The binder covers a surface of the transcriptional activator CzcR from Fundidesulfovibrio that comprises two helices, a short strand and the adjoining loops. Exposed aromatic side chains lie there among polar and charged ones.

Target sequence: MRVLLVEDEIAHRLLMQRSLRDLCQTDVAVNGQEAVAAFELAHKEGEPYDLVLLDLEMPVMDGQQALKAIRSLEKALGVPPGREVPTLVITAHDDQRNVCDAFFKGLATGYLVKPVRMADLRAHMAQLGLA

Starting binder, a 64-residue minibinder with three helices: QSMVDRQLEYIEKGPGDDPELLIEFIKYLKEELGDDEEVDFENMSIDELKELNKKLFRKYAAQQ

All structures and binding effects described here are computed, not measured. Each mutant is made from and compared with the reference, the best design up to that point.

## Mutant 1: L29W

Leu29, in the binder's second helix, packs against the target's Phe104. L29W is predicted to weaken binding sharply relative to the reference, here the starting design. No reliable bound arrangement emerges, so Trp29's contacts are unknown. Its bulky indole may not fit the space that leucine fills.

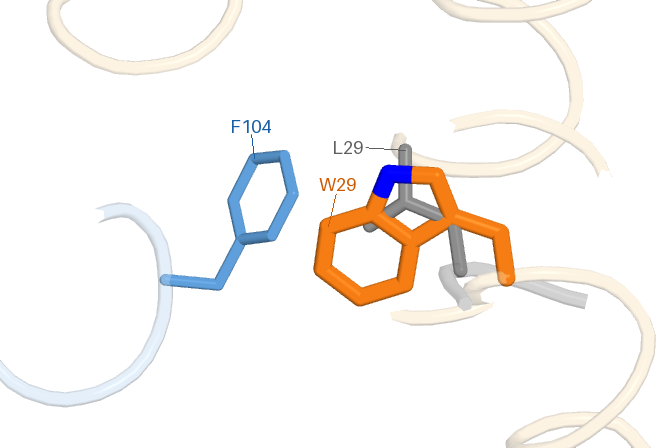
The L29W site beside target Phe104, with the old side chain gray, the new one orange and target residues blue. Throughout, dashed lines are the polar contacts of just the one model drawn; a bond that most other predictions lack is treated as absent in the text.

## Mutant 2: E9D and E31Q

Glu9 in the first helix grazes the target's Gln127, while Glu31 in the second forms a salt bridge with target Arg97. For this binder, the pair is predicted to be roughly neutral. Neither new residue keeps a steady target contact, suggesting that this salt bridge contributes little, as is common for exposed ion pairs.

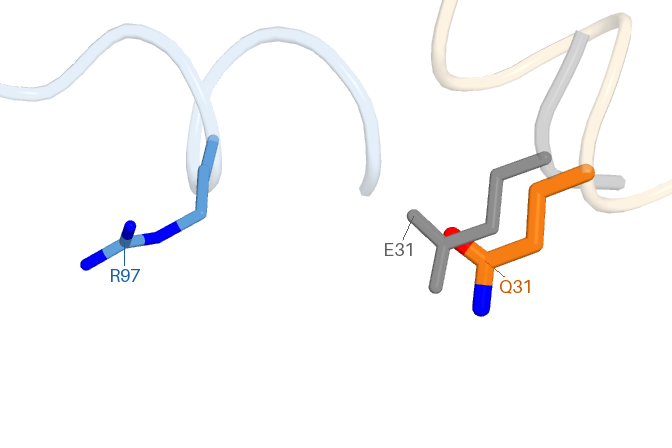
E31Q beside target Arg97.

## Mutant 3: Q7L

Gln7, in the first helix, packs on the target's Phe103 and hydrogen-bonds to the backbone of Phe103 and Ala108. With Q7L, the modelled association deteriorates. Leu7 touches Phe103 and Phe104 but cannot make those hydrogen bonds, and the binder's Met3, Tyr10 and Ile11 each lose a contact. The glutamine amide probably helps seat the whole helix.

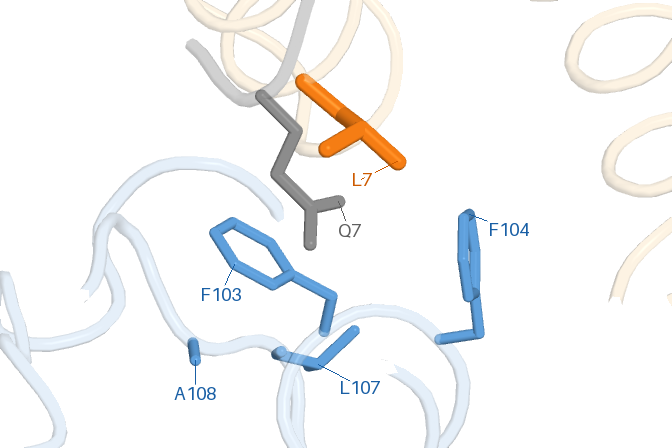
Q7L among target Phe103, Phe104, Leu107 and Ala108.

## Mutant 4: E20S

Glu20, in the second helix, has no lasting contact with the target. E20S raises the predicted affinity. Ser20 hydrogen-bonds to the target's Gln96, and its short hydroxyl side chain plausibly suits this spot better than a long, charged one. This mutant becomes the reference.

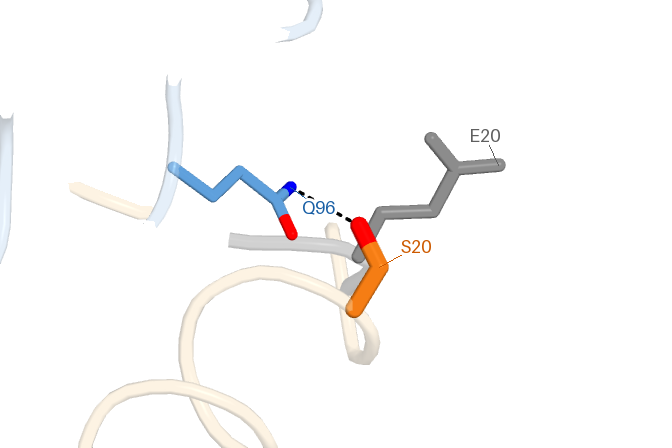
E20S beside target Gln96.

## Mutant 5: S20G and Y60W

Ser20 bonds to the target's Gln96, and Tyr60 in the third helix rests on target Phe104. The predicted effect of S20G with Y60W, judged against the reference, is reduced binding. Gly20 only brushes Gln96, Trp60 still packs on Phe104, and the binder's Phe25 loses target Val99. Either the missing hydroxyl or the larger ring could be responsible.

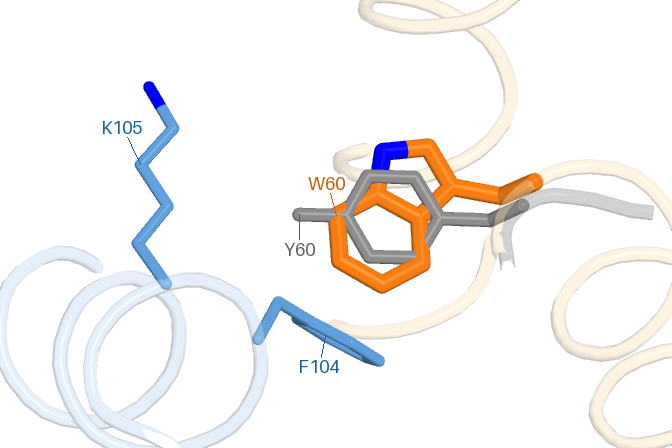
Y60W near target Phe104 and Lys105.

## Mutant 6: Q1M and E9H

The binder's terminal Gln1 lightly touches target Gly82, as Glu9 does target Gln127. Together, Q1M and E9H give weaker computed binding than the reference. Met1 grazes Gly82 and Arg83, His9 grazes Gln127, and the binder's Phe25 again loses Val99. Such marginal changes do not clearly explain the decline.

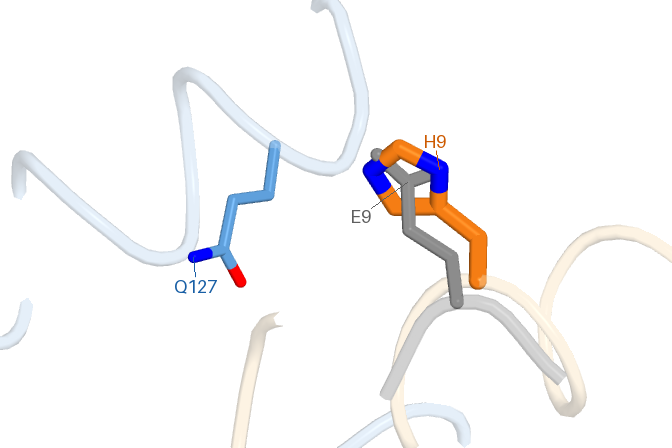
E9H beside target Gln127.

## Mutant 7: F57Y and Y60W

Phe57 and Tyr60, both in the third helix, pack against the target's Phe104. For this binder, F57Y with Y60W is expected to hinder binding. Both new rings still reach Phe104, but Ser20 loses its bond to target Gln96. Enlarging the rings may shift the binder. Tryptophan at 60 is now common to two weaker mutants, though neither isolates it.

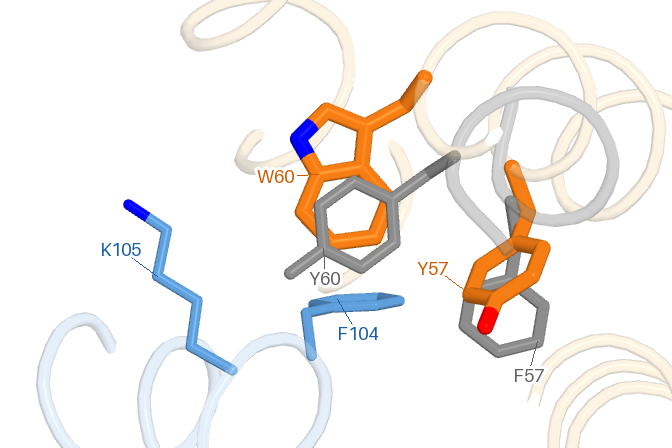
F57Y and Y60W near target Phe104 and Lys105.

## Mutant 8: D17I

Asp17, in the loop between the first two helices, makes no steady target contact. With D17I, the modelled association improves. Ile17 packs on the target's Tyr111, and the binder's Asp18 bonds to Tyr111 through its backbone. Binder Pro15 and Phe57 gain target Ala123 and Phe103, respectively, while Met3 loses Thr109. Replacing a carboxylate with hydrocarbon likely lets the loop settle against the aromatic ring. D17I joins E20S in the reference.

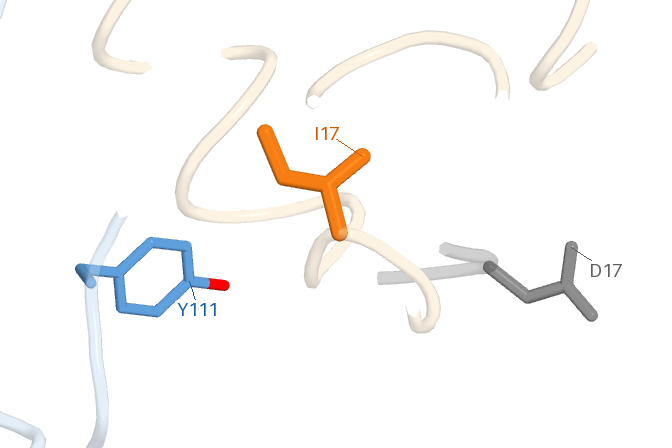
D17I beside target Tyr111, with the old binder superimposed on the new pose.

## Mutant 9: Q7A

Gln7 supplies hydrogen bonds to the target backbone at Phe103 and Ala108, and packs on Phe103. Q7A greatly lowers the predicted affinity. Ala7 retains only the packing, and binder Tyr10, Ile11 and Asp18 lose interactions with His124, Phe103 and Tyr111, respectively. As with leucine, removing the amide appears to loosen neighboring contacts.

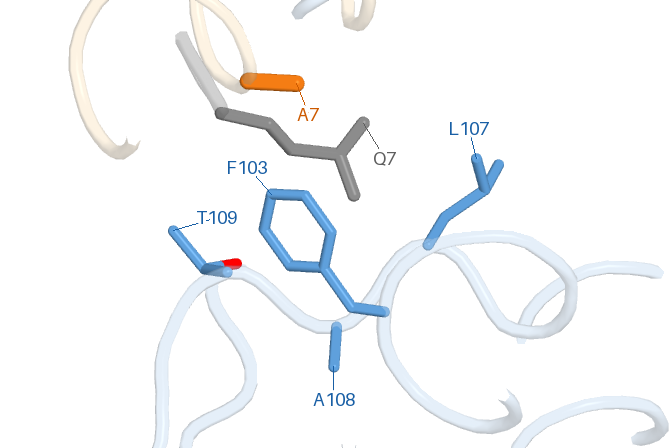
Q7A among target Phe103, Leu107, Ala108 and Thr109.

## Mutant 10: S2T

Ser2, near the binder's amino terminus, skims the target's Gly82. The computed effect of S2T on binding is essentially neutral. Thr2 is equally peripheral, so its extra methyl probably has little to bury. Binder Glu24 gains a contact with target Cys100, but the reference stands.

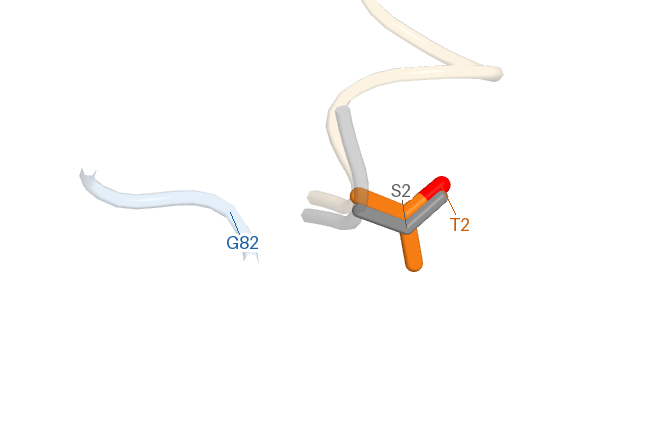
S2T beside target Gly82.

## Mutant 11: F25Y

Phe25, in the second helix, packs on the target's Val99, Cys100, Phe103 and Phe104. F25Y leaves predicted binding about level with the reference. Tyr25 keeps all but Val99. Elsewhere, binder Arg6 gains Gly82 and Glu32 pairs with Arg97, while Asp18 loses its bond to Tyr111, and Ser20 and Leu21 lose Gln96. These changes may offset one another.

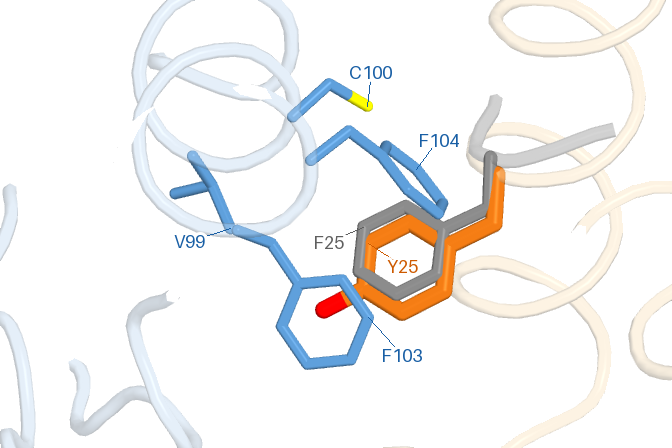
F25Y against target Val99, Cys100, Phe103 and Phe104.

## Mutant 12: M3T and Y28N

Met3 in the first helix packs on the target's Glu84 and Leu107. Tyr28 in the second covers target Arg97, Cys100, Asp101 and Phe104, and hydrogen-bonds to Asp101. For this binder, the pair is predicted to impair binding. Thr3 hydrogen-bonds to Gly82 and Glu84 but leaves Leu107, while Asn28 touches only Cys100 and Phe104. Binder Arg6, Asp18 and Glu31 also lose polar interactions. The new bonds apparently cannot repay these losses, though the two substitutions cannot be separated.

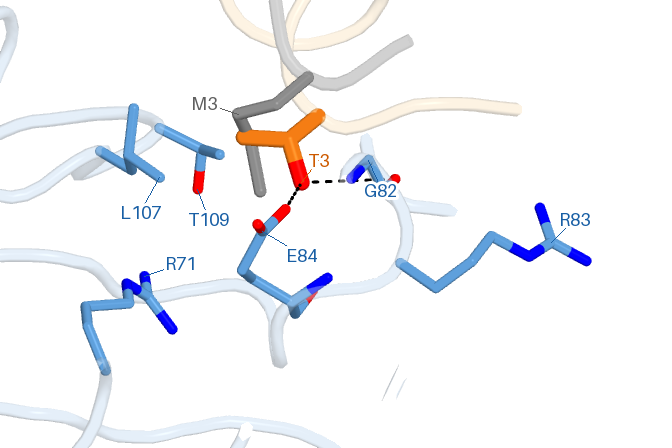
M3T near target Arg71, Gly82, Arg83, Glu84, Leu107 and Thr109.

## Mutant 13: L21M and F25M

In the second helix, Leu21 contacts the target's Gln96, Val99 and Tyr111, and Phe25 contacts Val99, Cys100, Phe103 and Phe104. With L21M and F25M, the modelled association strengthens. Met21 keeps leucine's partners, whereas Met25 retains just the two phenylalanines. Binder Gly16 replaces Asp18 in bonding to Tyr111, and Phe57 loses Phe103. Flexible methionines may fit this surface more comfortably, although the contacts alone do not explain the gain. Both substitutions enter the reference, and neither can be credited alone.

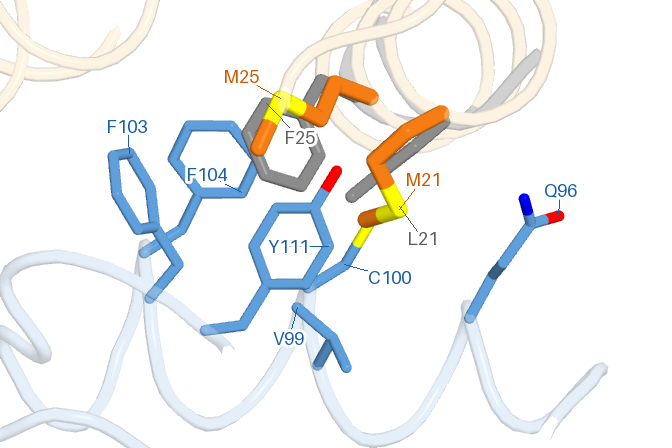
L21M and F25M against target Gln96, Val99, Cys100, Phe103, Phe104 and Tyr111.

## Mutant 14: P15Y and Y60N

The binder's loop residue Pro15 lies against target Ala123, His124 and Gln127, and Tyr60 against Phe104. P15Y with Y60N lowers the expected affinity substantially. Tyr15 trades Gln127 for packing and a hydrogen bond with Asp120, but Asn60 has no steady contact. Binder Tyr10 also loses Thr109 and its bond to His124. Uncovering Phe104 and removing proline's restraint on the loop are both plausible causes.

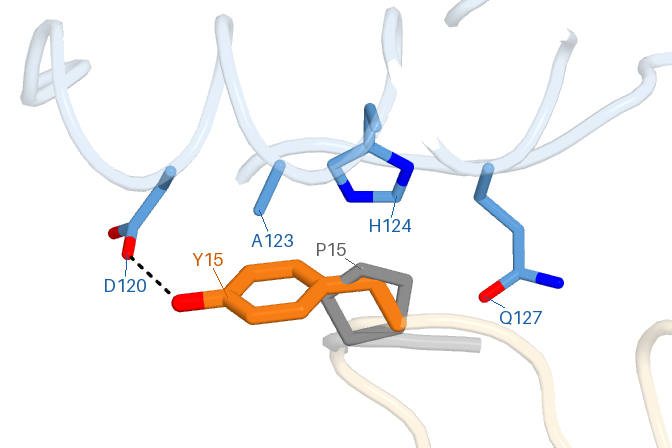
P15Y near target Asp120, Ala123, His124 and Gln127.

## Mutant 15: G16L and S20G

Gly16 in the loop bonds through its backbone to the target's Tyr111, and Ser20 bonds to target Gln96. Judged against the reference, the predicted effect of G16L with S20G is neutral. Leu16 preserves the backbone bond and packs on Tyr111, Leu112, Asp120 and His124, while Gly20 only brushes Gln96. The added packing may balance the lost hydrogen bond, or both may matter little.

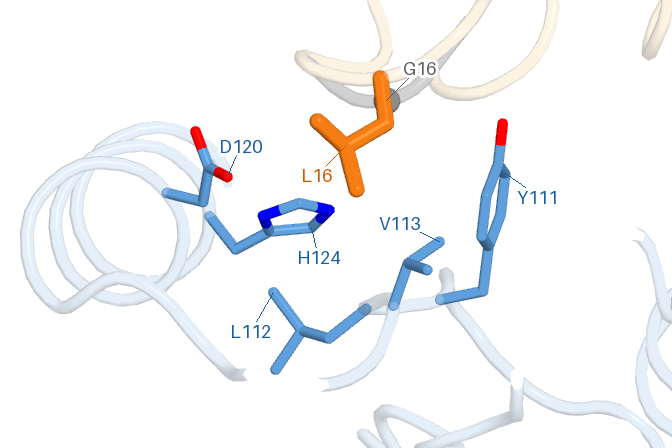
G16L among target Tyr111, Leu112, Val113, Asp120 and His124.

## Mutant 16: Q7M and Y10M

Gln7 bonds to the target backbone and packs on Phe103 and Leu107. One turn along, Tyr10 covers target Phe103, Thr109, Gly110, Tyr111 and His124, bonding to His124 and the Tyr111 backbone. Q7M with Y10M puts computed binding far below the reference. Met7 touches Phe103 and Phe104, Met10 only Phe103, and Ile11 loses Phe103. Losing the hydrogen bonds at both positions probably unseats the first helix.

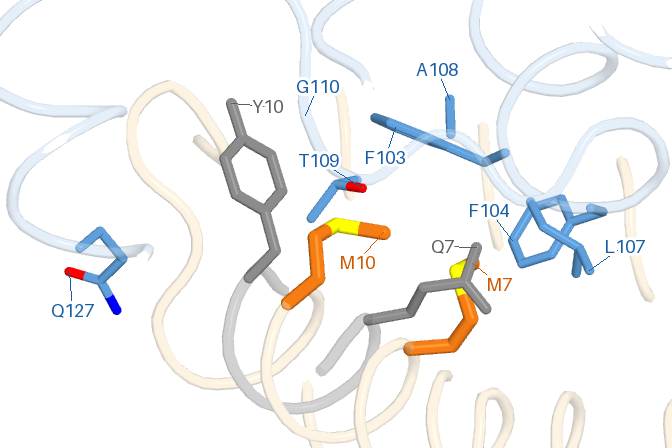
Q7M and Y10M near target Phe103, Phe104, Leu107, Ala108, Thr109, Gly110 and Gln127.

## Mutant 17: M3L

Met3 rests on the target's Glu84, Leu107 and Thr109. For this binder, M3L is predicted to make little difference. Leu3 keeps the first two partners and exchanges Thr109 for Arg71. This edge of the interface seems to accept either hydrophobic shape.

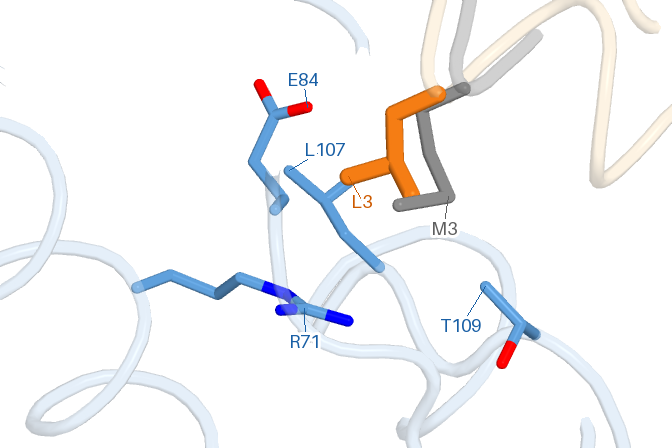
M3L among target Arg71, Glu84, Leu107 and Thr109.

## Mutant 18: Q7W

Gln7 packs on the target's Phe103 and Leu107 while bonding to the backbone of Phe103 and Ala108. With Q7W, the modelled association weakens. Trp7 adds packing on Phe104 and keeps the Ala108 bond, but not the Phe103 bond. Binder Tyr10 loses Thr109 and Ile11 loses Phe103, although Tyr60 gains a bond to the Phe104 backbone. Extra bulk apparently cannot replace an amide that engages both backbone sites.

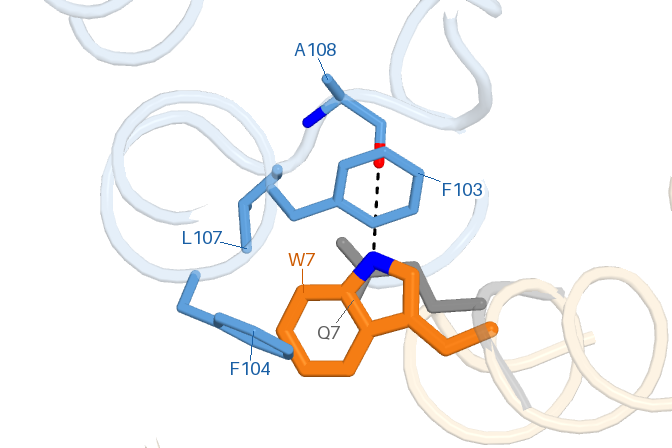
Q7W among target Phe103, Phe104, Leu107 and Ala108.

## Mutant 19: M21A and Y60D

Met21 packs on the target's Gln96, Val99 and Tyr111, and Tyr60 on target Phe104. M21A with Y60D cuts the predicted affinity severely. Ala21 scarcely reaches Tyr111, and Asp60 holds no steady contact. Two separate patches lose their packing, and each loss probably contributes.

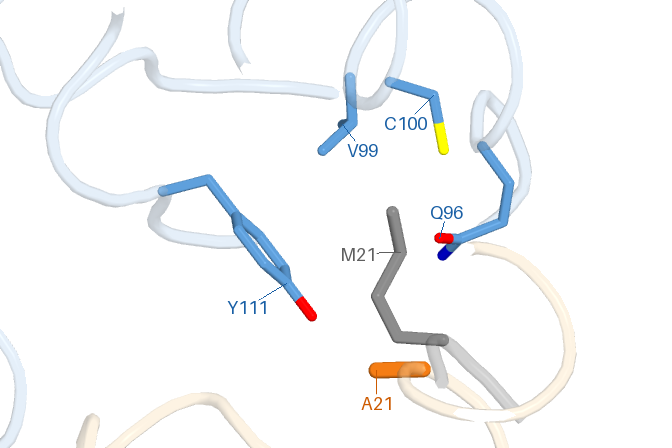
M21A near target Gln96, Val99, Cys100 and Tyr111.

## The best design

The best design overall is mutant 13, which carries D17I, E20S, L21M and F25M. It is predicted to bind far better than the starting design, with a confidently modelled interface.

Final sequence: QSMVDRQLEYIEKGPGIDPSMLIEMIKYLKEELGDDEEVDFENMSIDELKELNKKLFRKYAAQQ

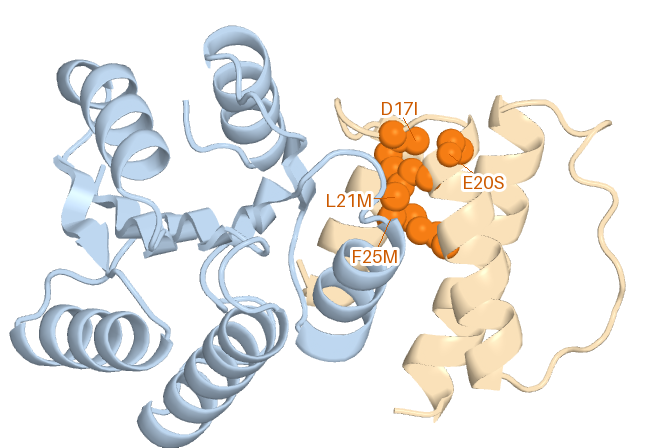
The final complex, with the target pale blue, the binder pale orange and the substituted side chains as orange spheres.

## What CzcR asks of a binder

The predictions favor a hydrophobic cover for the target's Phe103 and Phe104, supplied by binder Ile11, Met25, Leu29, Phe57 and Tyr60. Fit appears to matter more than bulk. Position 25 tolerates phenylalanine, tyrosine or methionine, but tryptophan at 29 is strongly disfavored. Tyrosine is the safest choice at 60, where tryptophan, asparagine and aspartate all fare worse, though always alongside a second substitution.

The clearest polar preference is for binder Gln7, which bonds to the target backbone at Phe103 and Ala108. Every replacement tried weakens predicted binding and pulls Ile11 off Phe103. Tyr10 and Tyr28 also combine packing with hydrogen bonds and are worth keeping, although neither is tested alone.

Near the target's Gln96 and Tyr111, the predictions favor serine over glutamate at binder position 20, a sizeable hydrophobic side chain at 21, and isoleucine over aspartate at 17, even though Ile17 makes no steady contact in the final model. At the edges, positions 2, 3 and 31 accept conservative substitutions. Additional contacts are a poor trade if they cost the Gln7 hydrogen bonds or the cover over Phe104.